User: The target is an Ltp family lipoprotein from Streptococcus.

Target sequence: MSKLGIYDQLTSDVEKYAAEDAQYAVDHLKANYKKAALKRAKSYYKIMHMSKQDIYDQLSNENGDKFTAEQAQYAIDHAKLDYKKSALEKAKSYKKTLDLSSDEIYEQLTSEHRAKFTTEEAQYTIDHLND

Starting nanobody, with both chains numbered sequentially: QVQLVESGGGLVQPGGSLRLSCAASGFTLSDYTMSWVRQAPGEGFEWVSSIILRGRTQDGDSAKGRFTTSRDDAKNTLYLQMSNLQPEDTGVYYCATTNDPLDRGLFNSWGQGTQVTVSS

Co-folded model of the target and the binder:
Amino acid sequence: MSKLGIYDQLTSDVEKYAAEDAQYAVDHLKANYKKAALKRAKSYYKIMHMSKQDIYDQLSNENGDKFTAEQAQYAIDHAKLDYKKSALEKAKSYKKTLDLSSDEIYEQLTSEHRAKFTTEEAQYTIDHLND
Amino acid sequence: QVQLVESGGGLVQPGGSLRLSCAASGFTLSDYTMSWVRQAPGEGFEWVSSIILRGRTQDGDSAKGRFTTSRDDAKNTLYLQMSNLQPEDTGVYYCATTNDPLDRGLFNSWGQGTQVTVSS
Repeated sequence: MSKLGIYDQLTSDVEKYAAEDAQYAVDHLKANYKKAALKRAKSYYKIMHMSKQDIYDQLSNENGDKFTAEQAQYAIDHAKLDYKKSALEKAKSYKKTLDLSSDEIYEQLTSEHRAKFTTEEAQYTIDHLND
Repeated sequence: QVQLVESGGGLVQPGGSLRLSCAASGFTLSDYTMSWVRQAPGEGFEWVSSIILRGRTQDGDSAKGRFTTSRDDAKNTLYLQMSNLQPEDTGVYYCATTNDPLDRGLFNSWGQGTQVTVSS
């Protein structure tokens, strides 16, 4: 992917799995792209605790993974992921690493240009963050 | 059309100062996490700093105590004020967008960079 040339060297974990997935997609251009998108979606969830909408947007990004809208939709529909759980893991990281308050965590989680979790998912995390 | 244009680089002596600018068009800077990253010749990219929600900043180890990240929402422009520059600060400086301040490698958009050279 085009942004890989500048950014792949900035991260260890994201660069490692993103590079592997990108090479797989390139090598299997005529292969089942829906299956590749699904594998990529599960990796984003497991490694980066991303929201459903953020995974969709990253999969279909012209400067990113470049899956079609249909392939990205297939991936999020079939991945069967628990986004309350990923929102909670993300919220814990914001508190631990960035020392965000509950209000800041909620805003970061729900903003449409940030983590893009639903309000229900974000409220769940606020209710359980100190458990 | 989303664009980021860095400027303000140049040649400075050790101990000198520079202010870099990143002009954004096609989107509102304050809606995103914005980062400065740099690349020294022959090296990988190094995260320098980010400005996250509500204008809070996060600094990488190389930036602490020397660099200040800010933005001007009216001009839709990100700034990096660099002071006490040293030769190891030489490189190309980029601004970039991300959705998440913990993600230092998934950038949605980036500029073409501005060269900073600190003479030995």

Reply: All structures and outcomes here come from a structure prediction model and have not been tested experimentally.

User: What happens with L102->W and R104->E in the binder's CDR3?

Reply: This candidate is predicted to bind far more weakly. Binder L102 originally rests against target S93, Y94, T97 and L98, while R104 has no steady contact. The mutant cannot be placed reliably, so neither tryptophan's bulk nor the charge reversal can be singled out. The starting design remains the baseline.

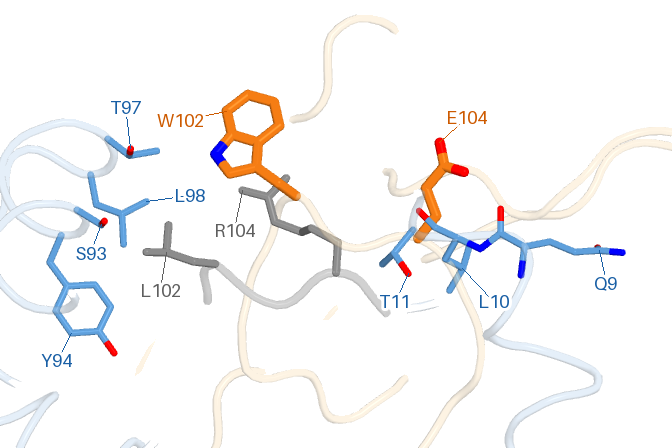
L102->W and R104->E are overlaid on the earlier pose near target S93, Y94, T97 and L98, with old side chains gray, new ones orange and target residues blue. These views use one predicted model apiece and draw its polar contacts as dashes; the text follows the consensus of the predictions, so the two can differ.

User: How about D31->N in CDR1 with A96->H in CDR3?

Reply: The pair ranks worse and is dropped. Binder residue 31 touches target H113 either way, and residue 96 has no steady contact in either form. Binder N99 even gains a hydrogen bond to the backbone of target R114, so the contacts do not explain the decline.

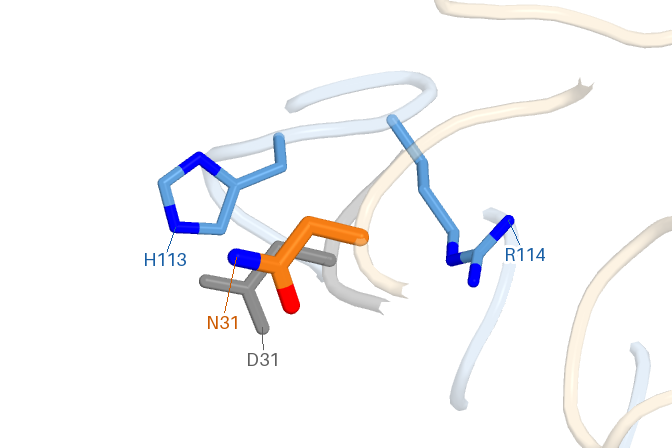
D31->N is shown beside target H113 and R114.

User: And P101->L with F107->V, both in CDR3?

Reply: These are expected to hurt, so the baseline stands. Binder P101 meets target Y94, L98 and Q108; leucine keeps only Y94 and L98. Binder V107 grazes target N63, where phenylalanine had no steady partner. Some contacts appear elsewhere, but binder N99 loses its backbone hydrogen bond to target Q108. Proline's rigid ring may help shape this loop.

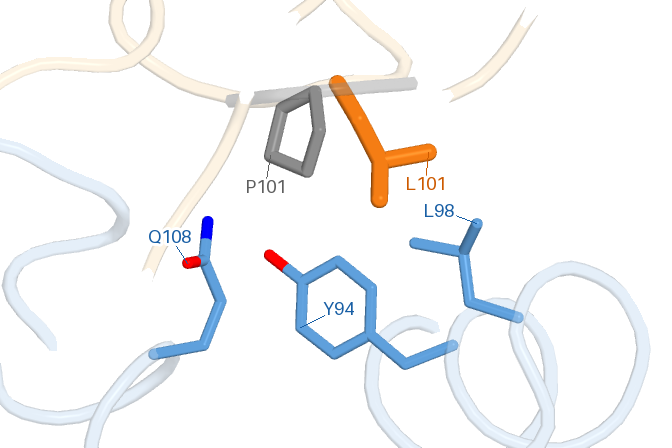
P101->L is shown with target Y94, L98 and Q108.

User: What do L53->N in CDR2 and D100->N in CDR3 do?

Reply: They underperform badly in silico and are discarded. In the baseline, binder L53 lies across target L100, E104, E107 and Q108, and binder D100 forms a salt bridge with target K90 and a hydrogen bond with Y94. No dependable pose emerges for the mutant. Losing either the nonpolar surface or the charge could be responsible.

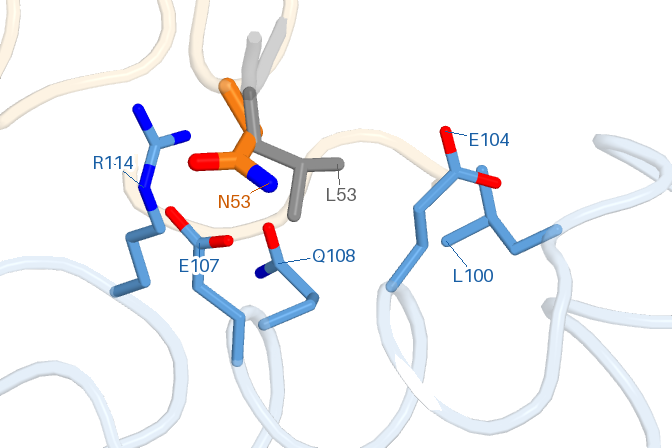
L53->N is overlaid on the earlier pose among target L100, E104, E107, Q108 and R114.

User: What about D103->N and F107->Y in CDR3?

Reply: This is a better predicted binder, and it becomes the baseline. Binder D103 touches target M48; asparagine keeps that contact and adds a hydrogen bond to target K90. A neutral amide may sit more comfortably beside methionine than a carboxylate does. Binder residue 107 still has no steady contact, though it could contribute indirectly.

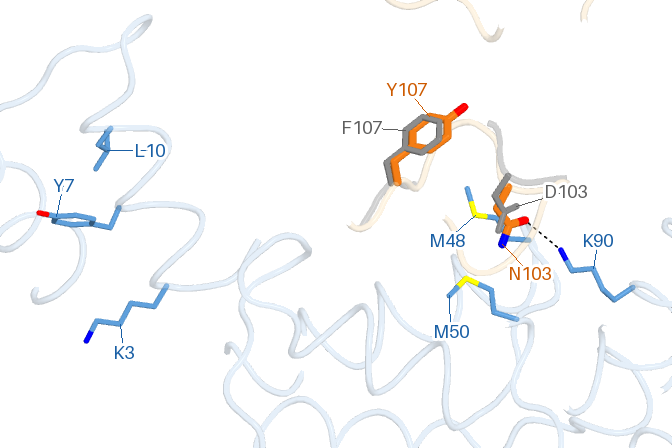
D103->N and F107->Y are shown with target residues including M48, M50 and K90.

User: Suppose M34->V in CDR1 comes with Q58->I in CDR2?

Reply: The candidate outperforms the baseline in silico, and both mutations carry forward. Binder residue 58 contacts target L98 before and after, and a branched hydrocarbon plausibly suits that leucine better than a polar amide. Binder residue 34 makes no steady contact either way, but its share of the gain is unknown.

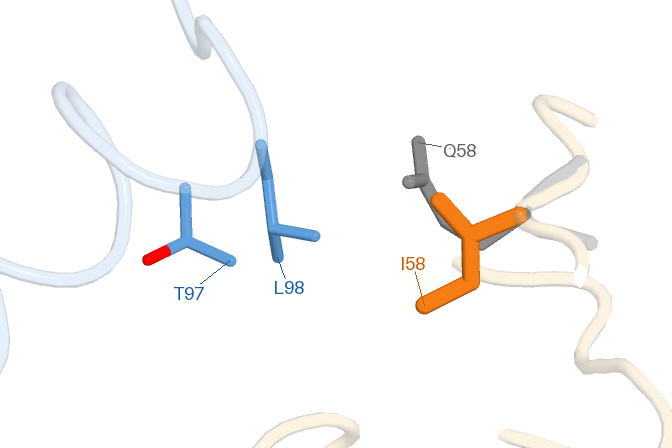
Q58->I is shown next to target T97 and L98.

User: How do R54->N and R56->H fare in CDR2?

Reply: Predicted binding is much weaker, and both arginines stay. Binder R54 forms a salt bridge with target E107, whereas asparagine only reaches E104, with a hydrogen bond. Binder R56 hydrogen-bonds to the backbone of target L98; histidine merely brushes E104. Binder T33 also loses its bond to target R114. Long, positive side chains seem suited to this acidic patch.

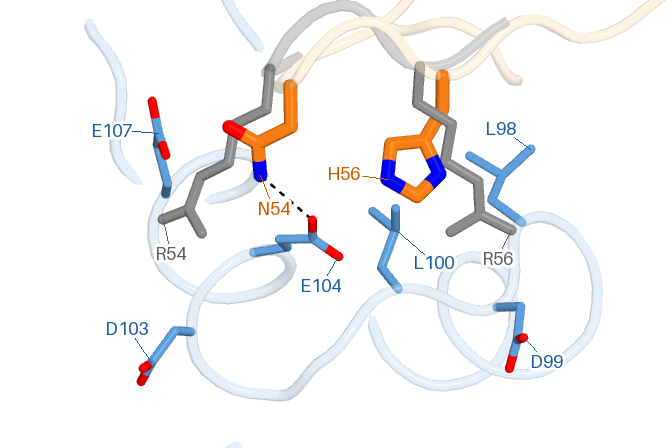
R54->N and R56->H are shown near target L98, E104 and E107.

User: And L102->I with L106->E in CDR3?

Reply: That makes a poorer predicted binder, which is set aside. Binder I102 keeps target Y94, T97 and L98 but loses S93. Binder L106 spans target Y44, M48 and M50, while glutamate retains only M48, and binder N103 loses its bond to target K90. A charge probably fits that greasy patch poorly.

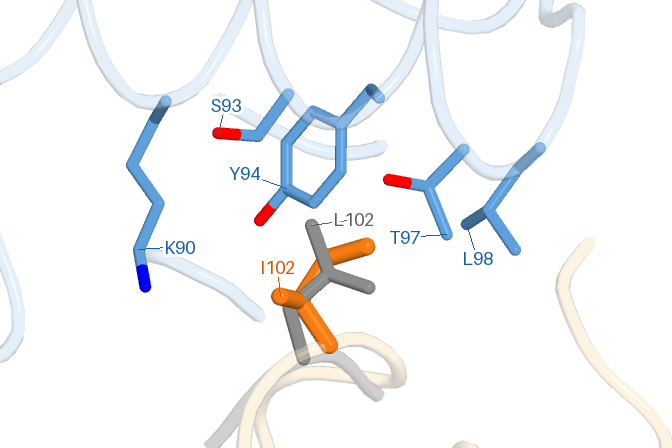
L102->I is shown against target S93, Y94, T97 and L98.

User: What if binder I58->M is paired with L106->M?

Reply: It ranks worse, leaving the baseline unchanged. Binder M58 still touches target L98, and M106 keeps target Y44, M48 and M50 while adding target Q58. The contacts offer no explanation, though flexible methionines may cost more to hold in place than branched side chains.

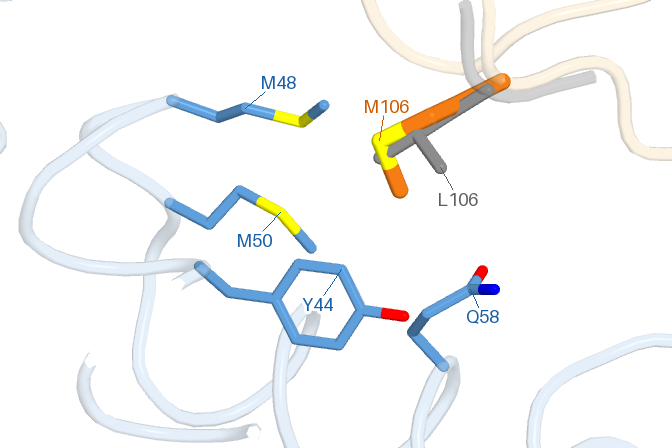
L106->M is shown among target Y44, M48, M50 and Q58.

User: What comes of Y32->A in CDR1 with L106->F in CDR3?

Reply: The combination is expected to hurt and is not kept. Binder Y32 leans on target H113 and hydrogen-bonds to it, but alanine only skims H113 and R114. Binder F106 holds target M48 and loses Y44 and M50. The rigid ring may fit less well than leucine, but either mutation could explain the outcome.

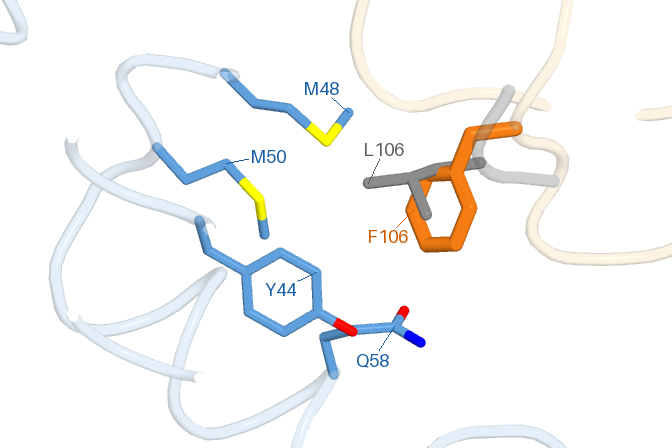
L106->F is shown with target Y44, M48, M50 and Q58.

User: How about T33->L in CDR1 and D100->S in CDR3?

Reply: This candidate ranks far worse and is dropped. Leucine lacks the hydroxyl that lets binder T33 hydrogen-bond to target R114, and serine lacks the charge that pairs binder D100 with target K90. The pose becomes too uncertain to read new contacts from.

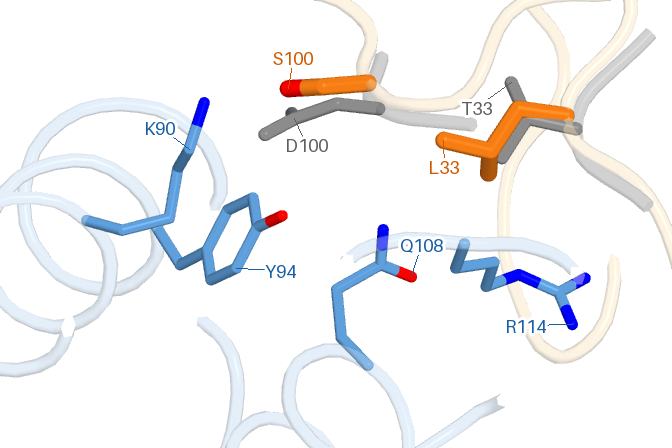
D100->S and T33->L are shown with target K90, Y94, Q108 and R114.

User: And binder I58->N with D100->G?

Reply: A large loss of affinity is predicted, so the baseline holds. Asparagine puts a polar group where binder I58 meets target L98, and glycine removes the side chain that engages target K90 and Y94. No trustworthy complex results. Binder D100 is a recurring suspect, though it has not changed alone.

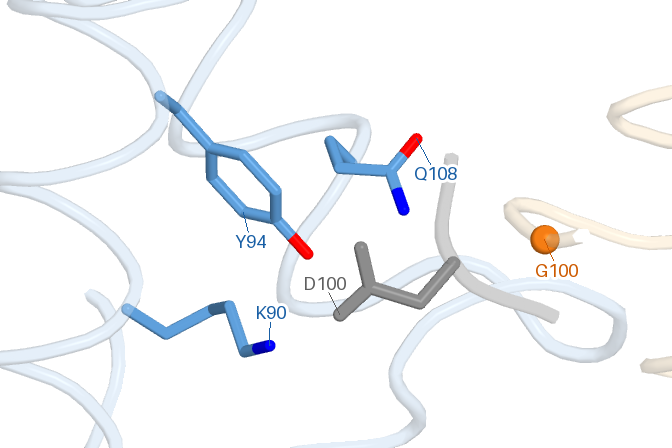
D100->G is overlaid on the earlier pose near target K90, Y94 and Q108.

User: What about N99->V and L102->Y in CDR3?

Reply: They underperform in silico and are not adopted. Binder V99 keeps the backbone bond to target Q108 and touches H113, R114 and K116, but loses asparagine's hydrogen bond to target D54. Binder Y102 adds hydrogen bonds to target T97 and the S93 backbone, while binder T33 loses its bond to target R114. The new bonds apparently do not offset the losses.

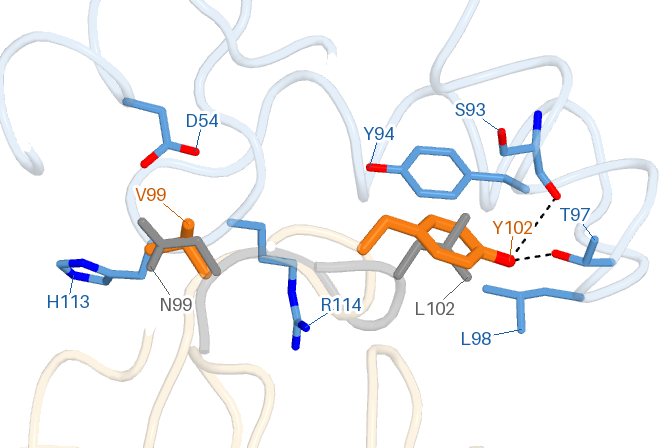
N99->V and L102->Y are shown with target residues including D54, S93, T97 and R114.

User: What happens with T33->V in CDR1 and L53->G in CDR2?

Reply: The result is a much poorer predicted binder, and it is discarded. Valine resembles threonine in shape but has no hydroxyl, and the hydrogen bond to target R114 disappears. Binder L53's broad contact with target L100, E104, E107 and Q108 shrinks to glycine's faint touch on E107 and R114. Both losses plausibly matter.

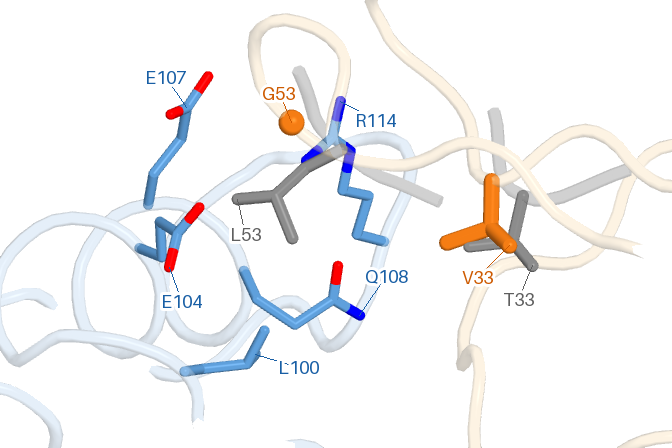
L53->G and T33->V are shown near target L100, E104, E107, Q108 and R114.

User: And R56->W in CDR2 with P101->T in CDR3?

Reply: These are expected to hurt severely, so neither stays. Binder W56 only grazes target L98, losing arginine's hydrogen bond to that backbone, and binder T101 gives up proline's contact with the same leucine. Binder T33 and L53 lose contacts too, which suggests the disturbance spreads.

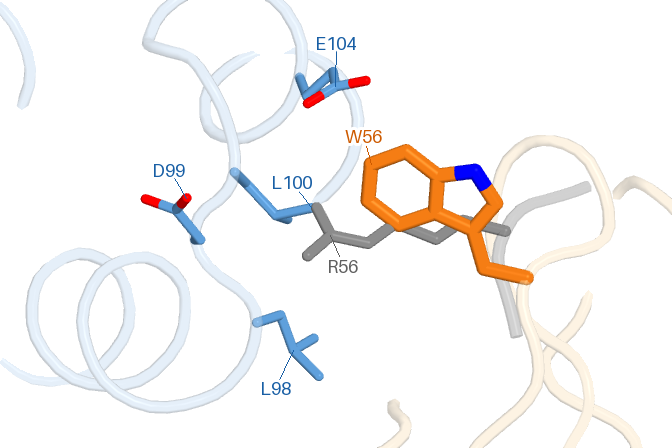
R56->W is shown beside target L98, D99, L100 and E104.

User: How do N99->S and S109->D in CDR3 turn out?

Reply: The candidate is predicted to bind more tightly and becomes the baseline. Binder S99 preserves the hydrogen bond to target D54, the backbone bond to Q108 and the contact with R114. Binder N103 now also reaches target M50 and hydrogen-bonds to D54, perhaps because serine leaves more room. Binder D109 lightly touches target N63, where serine had no steady contact, so the credit cannot be divided.

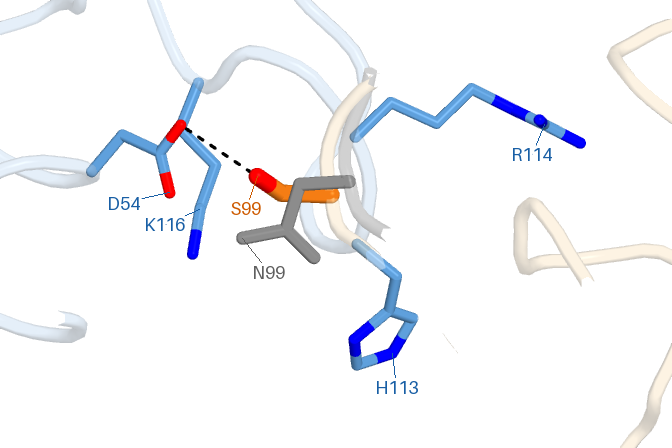
N99->S is shown with target D54, H113, R114 and K116.

User: What about T33->Y in CDR1 and D100->H in CDR3?

Reply: They rank far worse, and the baseline is retained. Bulky rings replace binder T33, which bonds to target R114, and binder D100, which bonds to target K90 and Y94. The model finds no convincing placement. Crowding or the missing negative charge could be the cause.

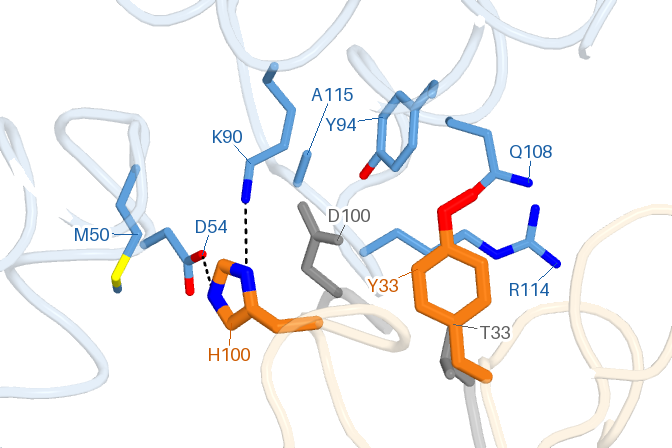
D100->H and T33->Y are shown with target residues including K90, Y94 and R114.

User: And R56->N in CDR2 with P101->G in CDR3?

Reply: Much weaker binding is predicted, and the pair is dropped. In this baseline, binder R56 bonds to the backbone of target L98 and forms a salt bridge with E104, while binder P101 only brushes target L98 and Q108. The mutant's pose is unreliable. Asparagine lacks arginine's reach and charge, and glycine may loosen the loop.

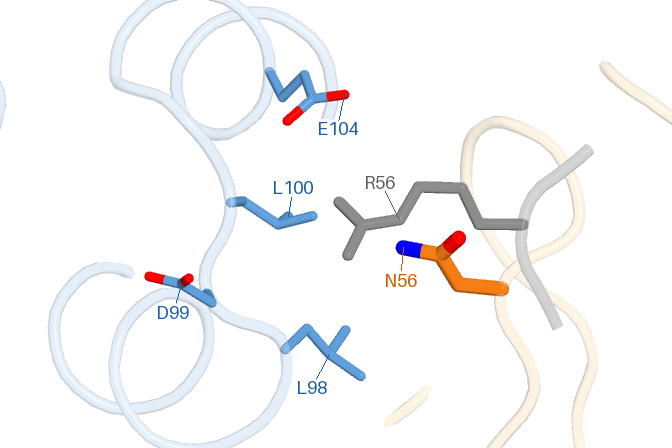
R56->N is overlaid on the earlier pose near target L98, D99, L100 and E104.

User: Which design comes out best overall?

Reply: The one carrying M34->V, Q58->I, N99->S, D103->N, F107->Y and S109->D. It ranks far better than the start, and its interface is predicted with confidence.

Final sequence: QVQLVESGGGLVQPGGSLRLSCAASGFTLSDYTVSWVRQAPGEGFEWVSSIILRGRTIDGDSAKGRFTTSRDDAKNTLYLQMSNLQPEDTGVYYCATTSDPLNRGLYNDWGQGTQVTVSS

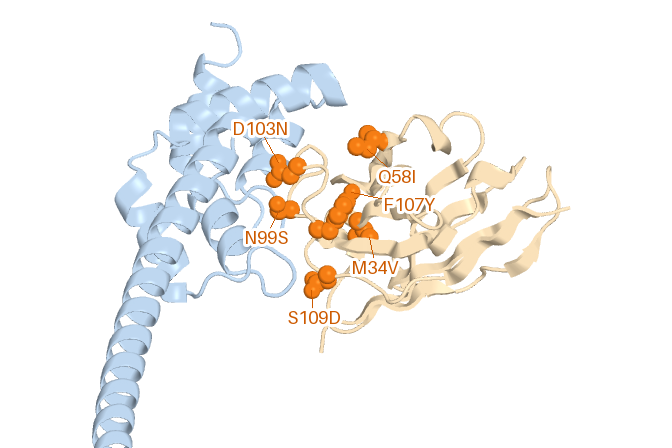
The final complex is shown with the target pale blue, the binder pale orange and side chains that differ from the start as orange spheres.

User: What does this target want from a binder?

Reply: The mutations all come in pairs, so preferences at single positions are inferences. In CDR3, the predictions favor aspartate at binder 100 against target K90 and Y94; every candidate replacing it loses a reliable pose. They also favor a small hydrogen-bonding residue at binder 99 for target D54, proline at 101, and a neutral amide at 103 for target D54 and K90. Leucine suits binder 102, against the target helix from S93 to L98, and binder 106, against target Y44, M48 and M50.

In CDR2, they favor arginines at binder 54 and 56 facing target E107 and E104, leucine at 53 between those acids and target L100, and isoleucine at 58 beside target L98. In CDR1, binder Y32 and T33 supply hydrogen bonds to target H113 and R114.

The predictions disfavor removing those charges, losing the small hydroxyl side chain at binder 33, making 53 polar or tiny, and swapping the CDR3 leucines for aromatic, charged or even similar nonpolar residues. Extra contacts alone do not ensure a better predicted binder.